The target was protein ApaG from Alphaproteobacteria.

Target sequence: MTTLPYEAETEGVVVRVRPTFLDDESSPTEHRFMWAYRVEIENRGTRTLQLVTRHWRITDRDGRVQEVNGAGVVGQQPILPPGGRFEYTSGAPLSAPSGLMQGIYRMTDEQGGYLDARIPLFALDSPYDQRAPS

Starting minibinder sequence: MDEFVQALLNMLKEFMADSPEKRRVIERIEQIQREGEITPDEMEEVMREVVRVFKEHASPEARRRFWDELKRMPPL

In silico complex, binder last:
Amino acid sequence: MTTLPYEAETEGVVVRVRPTFLDDESSPTEHRFMWAYRVEIENRGTRTLQLVTRHWRITDRDGRVQEVNGAGVVGQQPILPPGGRFEYTSGAPLSAPSGLMQGIYRMTDEQGGYLDARIPLFALDSPYDQRAPS
Amino acid sequence: MDEFVQALLNMLKEFMADSPEKRRVIERIEQIQREGEITPDEMEEVMREVVRVFKEHASPEARRRFWDELKRMPPL
Repeated sequence: MTTLPYEAETEGVVVRVRPTFLDDESSPTEHRFMWAYRVEIENRGTRTLQLVTRHWRITDRDGRVQEVNGAGVVGQQPILPPGGRFEYTSGAPLSAPSGLMQGIYRMTDEQGGYLDARIPLFALDSPYDQRAPS
Repeated sequence: MDEFVQALLNMLKEFMADSPEKRRVIERIEQIQREGEITPDEMEEVMREVVRVFKEHASPEARRRFWDELKRMPPL
């Protein structure tokens, strides 16, 4: 069963995310923490939409903030007709054992309109995240 | 062509010394690329394989270059 624990809906566009901590690929003593995140985008609306840009805000536990505005996702600008779906996985490296990600996908319709589909706020958690240092 | 996969492949070829472990990972990535559009499960596999081979088989310098470049790449 595929479960994507984070979800947001904007005008019929549903964005779902599942982050996964890659423990074997991380190196905590070197402050190298890696997550994969799987994204599913579903167009439940009536317009054909194309994903044009992404905007991410990543905040790690130490308060470092990174903002990203780029074309497409994973090198693509998928076109989602009504009922269409697009899935991808990407990576999130942090120097801290936890953080947060959020953002939007800007989408266009066939008439030159825009829709900014919300990406749900989701946590990048790991077993190395300690609130009270020893 | 997936930009993230290509970036990972380029880092392997550029940063890591030749080894059986490096060649195995490159061969797997290139096989996945030949099969068409990468699936989300295949992307996770590629990420795990590349990060792990750098962690376990690369020199300290190559590991450092890899992580610096990886952190410099914006999330895709």

All structures and binding outcomes described here were computational predictions, and none was measured experimentally.

## Round 1: Pro40

Binder proline 40, which in helix 3 rested against target Arg38, Glu87 and Tyr88 and made a backbone hydrogen bond to Thr89, was changed to histidine. The substitution rendered the binder far less potent in predicted binding, and the starting design remained the parent sequence. The variant could not be placed reliably on the target, perhaps because this site favored proline's compact, rigid ring.

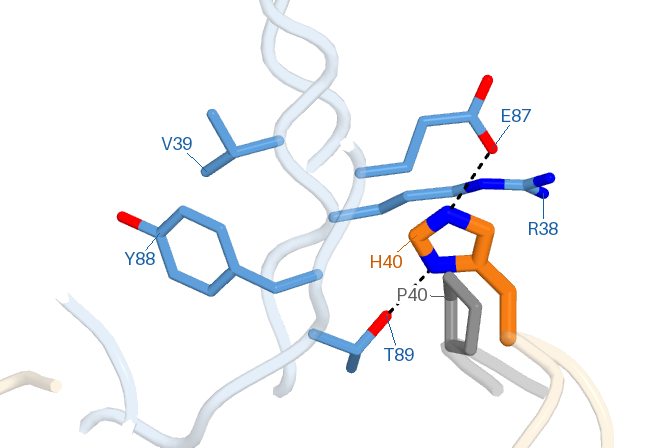
Proline 40 (gray) to histidine (orange), with target Arg38, Glu87, Tyr88 and Thr89 in blue. Only one of the repeated predictions is pictured each time, with dashes for its possible hydrogen bonds; the discussion ignores those that don't recur across predictions.

## Round 2: Lys55

Lysine 55 to isoleucine replaced a helix 3 residue that lay against target Glu25 and hydrogen-bonded to the backbone of Asp24 and Ser26. For this binder, the change severely hindered modelled binding and was discarded. No dependable complex emerged. Isoleucine's side chain cannot donate hydrogen bonds, so an anchor to this target segment was probably lost.

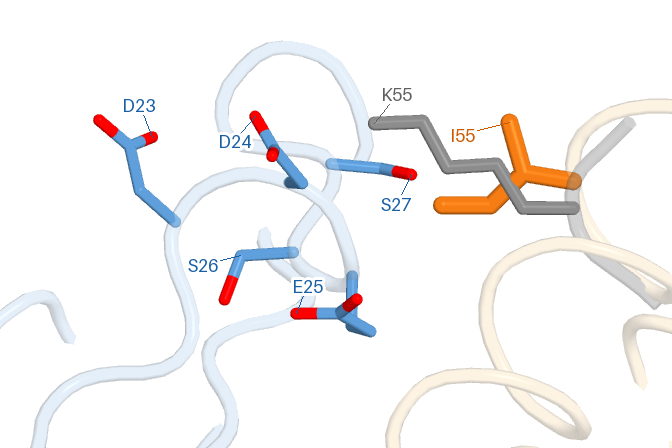
Lysine 55 to isoleucine, overlaid on the parent pose beside target Asp24, Glu25 and Ser26.

## Round 3: Trp67

In binder helix 4, tryptophan 67, which covered target Arg32, Phe33, Met34 and Pro93, was changed to glutamate. For this variant, computed affinity declined steeply, and the parent sequence was retained. The binding mode became uncertain, plausibly because a small, charged group was a poor match for this largely nonpolar patch.

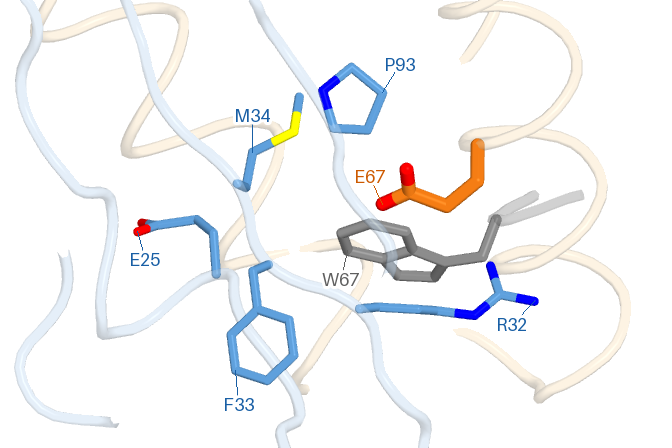
Tryptophan 67 to glutamate, with target Arg32, Phe33, Met34 and Pro93.

## Round 4: Pro40

Proline 40 to serine altered the binder's contact with target Arg38 and the strand from Glu87 to Thr89. When evaluated, it greatly hurt predicted binding and was not kept. Again no reliable pose was found. Since serine is small, excess bulk alone seemed unlikely to explain the sensitivity of this position.

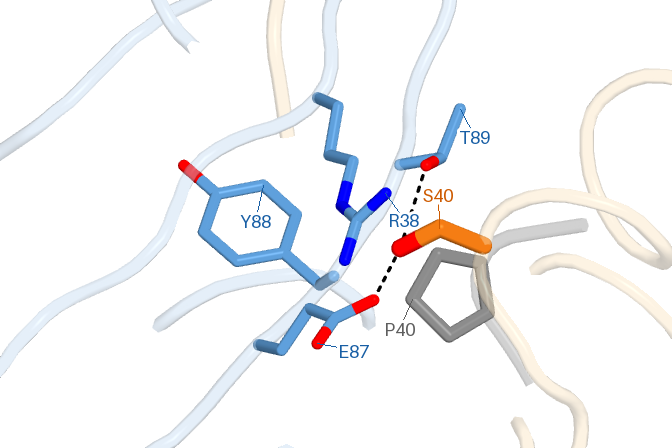
Proline 40 to serine, with target Arg38, Glu87, Tyr88 and Thr89.

## Round 5: Met43

Methionine 43 to glutamine was tried in helix 3, where the methionine touched target Thr89. Binding rose, according to the model, and the variant became the parent sequence.

Gln43 contacted both Tyr88 and Thr89 of the target and hydrogen-bonded to the Thr89 backbone. An amide probably suited this strand because it could pair with an available backbone group while retaining much of methionine's reach. Elsewhere, binder Glu3 gained packing and a backbone hydrogen bond with target Val74, and binder Glu44 met target Ala36, although binder Leu76 lost its bond to target Tyr37.

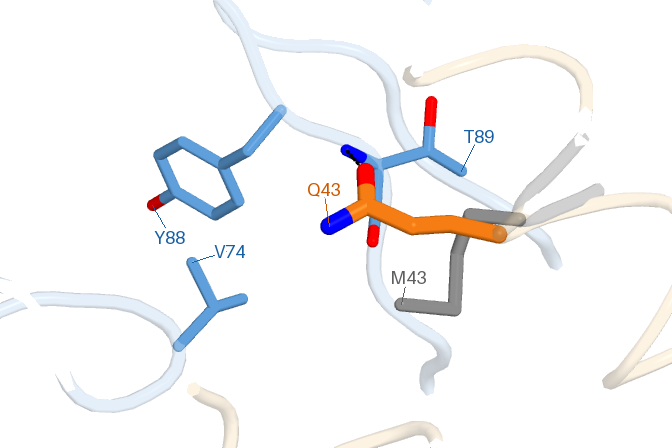
Methionine 43 to glutamine, with target Val74, Tyr88 and Thr89.

## Round 6: Leu76

The binder's C-terminal leucine 76, which held target Val74 through packing and a backbone hydrogen bond, was changed to aspartate. Predicted affinity went up, and the substitution joined Gln43 in the parent sequence.

Asp76 stayed against target Val74, hydrogen-bonded to its backbone and formed a salt bridge with target Arg54. Its own backbone bonded to target Tyr37, Trp56 and Tyr88. A smaller, polar side chain may have let the terminus settle among these partners, outweighing some packing lost by binder Glu3 and Pro75.

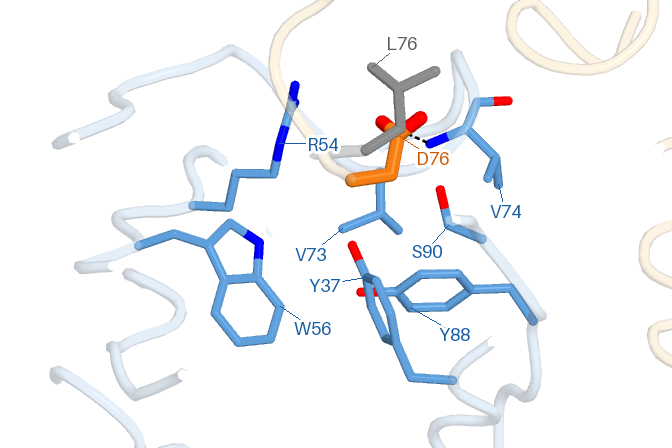
Leucine 76 to aspartate, with target Tyr37, Arg54, Trp56, Val74 and Tyr88.

## Round 7: Asp76

Aspartate 76 to threonine removed the side-chain charge that paired with target Arg54. It rendered the binder neither more nor less potent in the predictions, so Asp76 stayed. Thr76 lay against target Arg54 and Val74 and preserved the backbone bonds to Tyr37, Trp56 and Tyr88, suggesting that this network mattered more than the salt bridge.

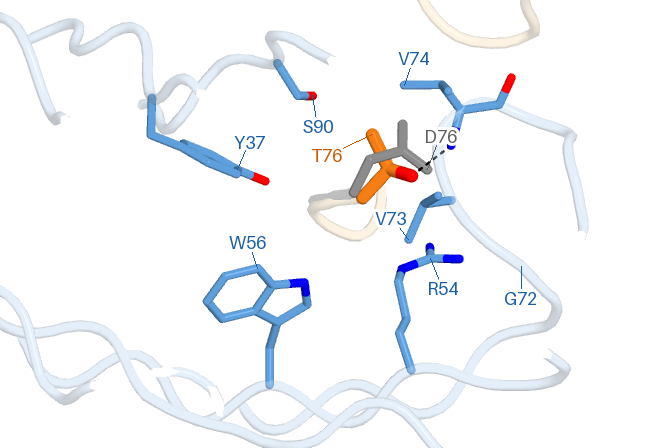
Aspartate 76 to threonine, with target Tyr37, Arg54, Trp56 and Val74.

## Round 8: Arg48

Arginine 48 to glutamate reversed the charge of a helix 3 residue that touched target Leu22 and formed a salt bridge with Glu25. The change strongly hindered predicted binding and was rejected. Glu48 still met target Glu25, but the salt bridge and Leu22 contact disappeared, as did some packing by binder Phe4, Gln43 and Pro75. Repulsion from this acidic part of the target was a likely cause.

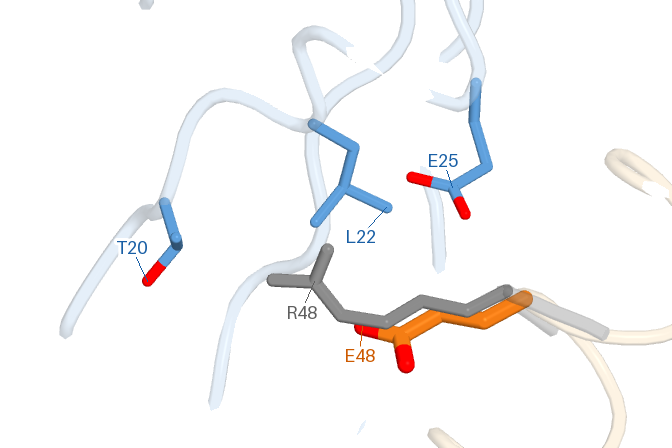
Arginine 48 to glutamate, with target Thr20, Leu22 and Glu25.

## Round 9: Phe4

In binder helix 1, phenylalanine 4, which leaned on target Ser90, was changed to isoleucine. Modelled affinity for the variant held steady, and the parent sequence was unchanged. Ile4 kept the same contact, so an aromatic ring appeared unnecessary here.

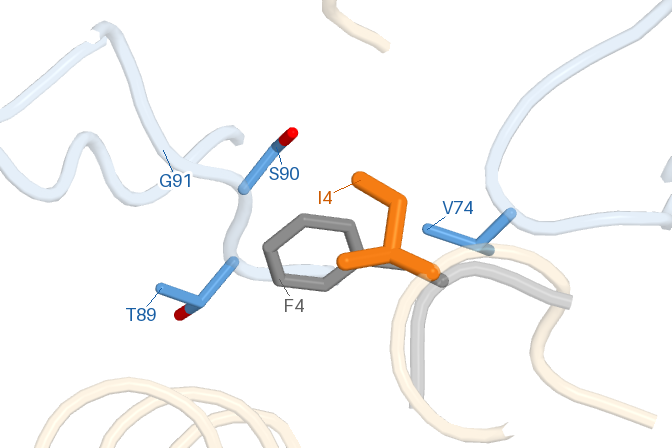
Phenylalanine 4 to isoleucine, with target Val74, Ser90 and Gly91.

## Round 10: Pro75

Proline 75 to glutamate altered the binder's terminal loop, where proline touched target Ile58 and Val68 and made a backbone hydrogen bond to Arg54. On evaluation, it neither helped nor hurt computed binding and was not adopted. Glu75 retained target Arg54 and Ile58 as partners, exchanged Val68 for Met101 and hydrogen-bonded to Gln66. These gains and losses may have cancelled out.

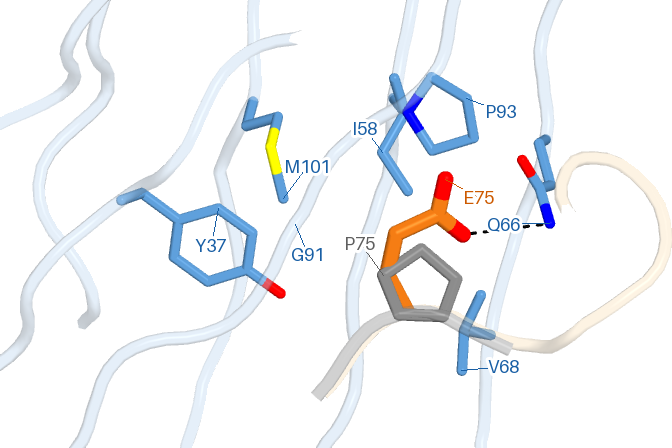
Proline 75 to glutamate, with target Ile58, Gln66, Val68 and Met101.

## Round 11: Glu37

Glutamate 37 to asparagine was tried at a binder loop position that only grazed target Gln76. Binding held steady in the model, and Glu37 was retained. Asn37 made no persistent contact with the target, consistent with a peripheral position.

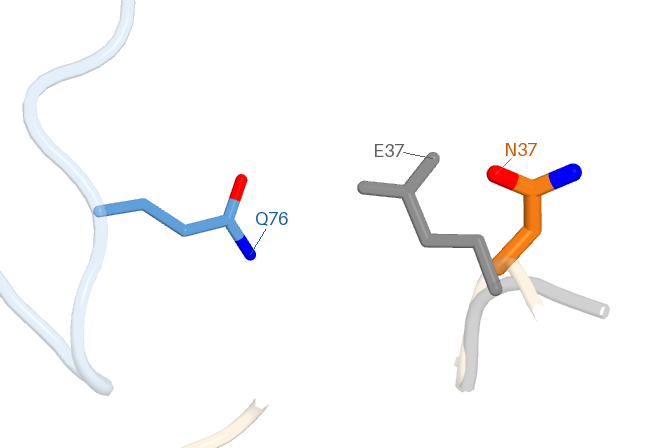
Glutamate 37 to asparagine, with target Gln76.

## Round 12: Glu3

Glutamate 3 to aspartate shortened a helix 1 residue that sat against target Gly75 and shared a backbone hydrogen bond with Val74. Predicted affinity stayed about the same, leaving the parent sequence in place. Asp3 kept the packing but lost the hydrogen bond, which therefore seemed to contribute little.

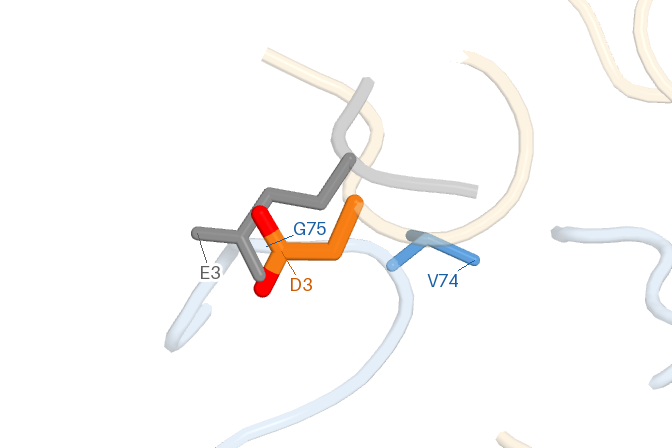
Glutamate 3 to aspartate, with target Val74 and Gly75.

## Round 13: Val51

Binder valine 51, which contacted target Glu25 from helix 3, was changed to glutamate. The substitution rendered the binder much less potent in modelled binding and was dropped. No trustworthy pose remained to inspect, but a carboxylate here would probably have been repelled by target Glu25 and its neighbor Asp24.

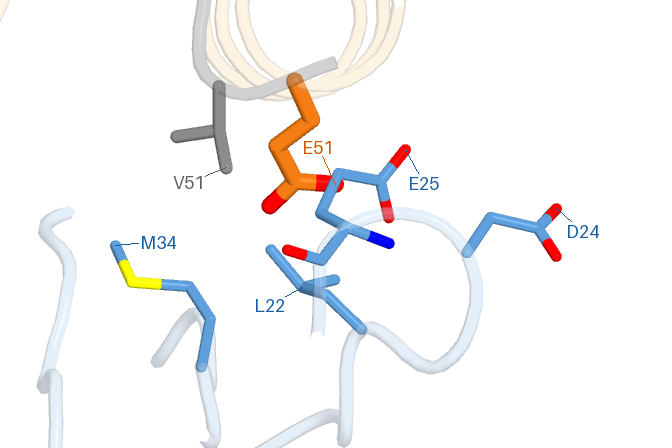
Valine 51 to glutamate, overlaid on the parent pose beside target Leu22, Asp24, Glu25 and Met34.

## Round 14: Trp67

Tryptophan 67 to glutamine put a neutral amide in place of the binder ring that spanned target Arg32, Phe33, Met34 and Pro93. This greatly hindered predicted binding, and Trp67 stayed. The complex was again poorly defined. Because glutamine fared like glutamate, loss of the broad nonpolar surface seemed a better explanation than charge.

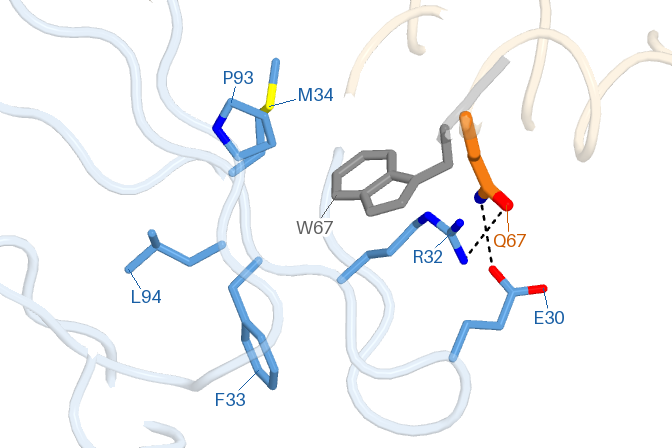
Tryptophan 67 to glutamine, with target Arg32, Phe33, Met34 and Pro93.

## Round 15: Pro40

Proline 40 to tyrosine introduced an aromatic ring where the binder met target Arg38, Glu87, Tyr88 and Thr89. For this variant, expected affinity declined sharply, and proline was kept.

Tyr40 nevertheless preserved those contacts and added a hydrogen bond to target Arg38. Target Ser90 lost its contact with binder Phe4 but gained a bond to the backbone of binder Asp76. The contacts did not explain so large a decline. Proline may have stabilized the start of helix 3 in a way that histidine, serine and tyrosine could not.

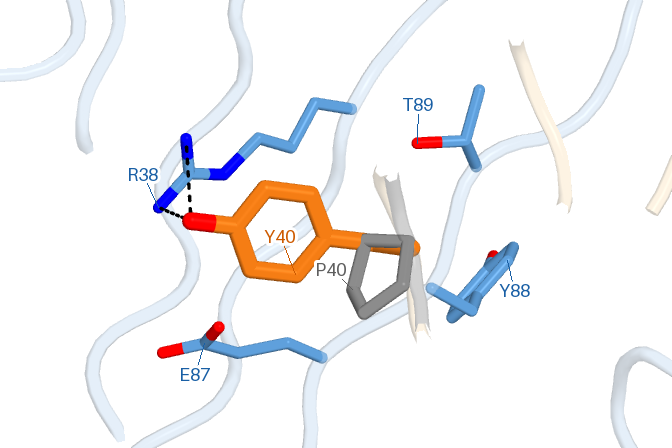
Proline 40 to tyrosine, with target Arg38, Glu87, Tyr88 and Thr89.

## Round 16: Met47

Methionine 47 to leucine was tried in helix 3, where the methionine reached target Leu22, Met34, Ala36, Ser90 and Gly91. Modelled binding rose, and the substitution entered the parent sequence.

Leu47 contacted only the nonpolar members of that group, Leu22, Met34 and Ala36, while binder Phe4 gained a contact with target Val74. The branched, less flexible leucine may have fitted this hydrophobic patch more snugly and given up less freedom on binding.

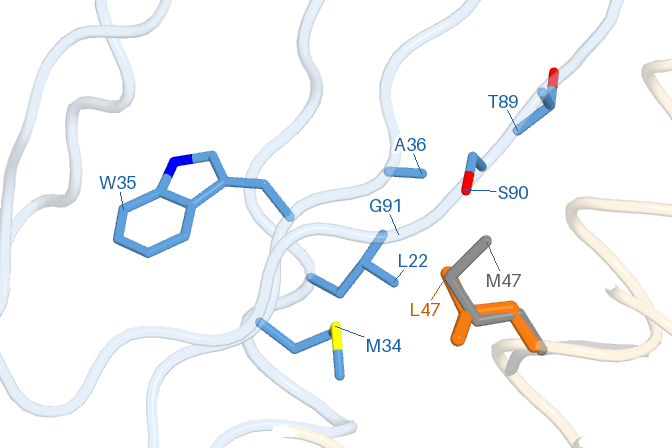
Methionine 47 to leucine, with target Leu22, Met34, Ala36, Ser90 and Gly91.

## Round 17: Asp76

Aspartate 76 to serine shortened the binder's terminal side chain, which had engaged target Arg54 and Val74. When evaluated, it neither helped nor hurt predicted binding, and Asp76 was retained. Ser76 lacked the salt bridge but made backbone bonds to target Tyr37, Trp56, Tyr88 and Ser90, touched Val73 and Val74, and still bonded to the Val74 backbone. As with threonine, a small polar residue appeared sufficient.

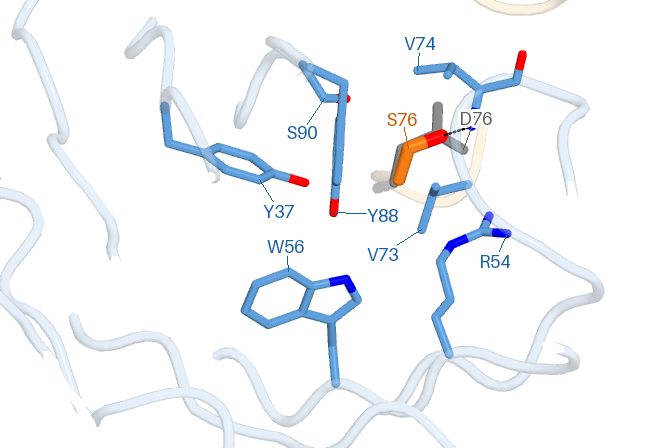
Aspartate 76 to serine, with target Tyr37, Arg54, Trp56, Val74, Tyr88 and Ser90.

## What the predictions favored

The best design combined methionine 43 to glutamine, methionine 47 to leucine and leucine 76 to aspartate. It ranked far above the starting design in predicted binding, and its interface was modelled with confidence.

Final sequence: MDEFVQALLNMLKEFMADSPEKRRVIERIEQIQREGEITPDEQEEVLREVVRVFKEHASPEARRRFWDELKRMPPD

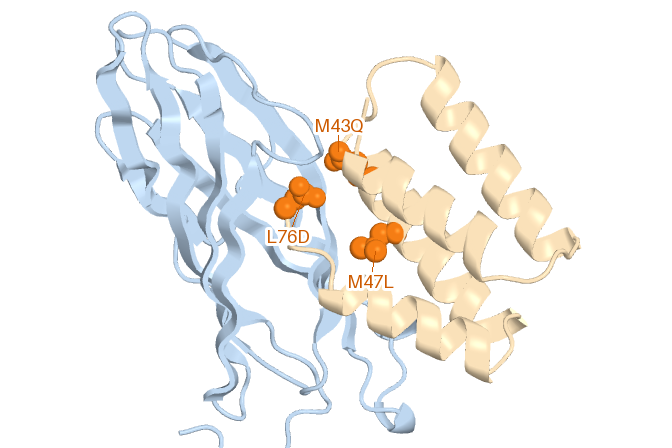
The final complex, with the target in pale blue, the binder in pale orange and the substituted side chains as orange spheres.

Binder helix 3 carried much of the interface. Along it, the predictions favored proline at position 40, an amide at 43 to bond with the target's Thr89 backbone, and leucine at 47 against target Leu22, Met34 and Ala36. Facing target Asp24 and Glu25, they favored positive side chains at 48 and 55 and nonpolar valine at 51; binder Arg52 also formed salt bridges there but was never varied. Beyond this helix, they favored tryptophan at 67 and a small polar residue at 76, whereas positions 3, 4, 37 and 75 tolerated the substitutions tried. The changes to avoid, by the same predictions, were acidic residues at 48 or 51, loss of the hydrogen-bond donor at 55, smaller polar residues at 67 and replacement of Pro40.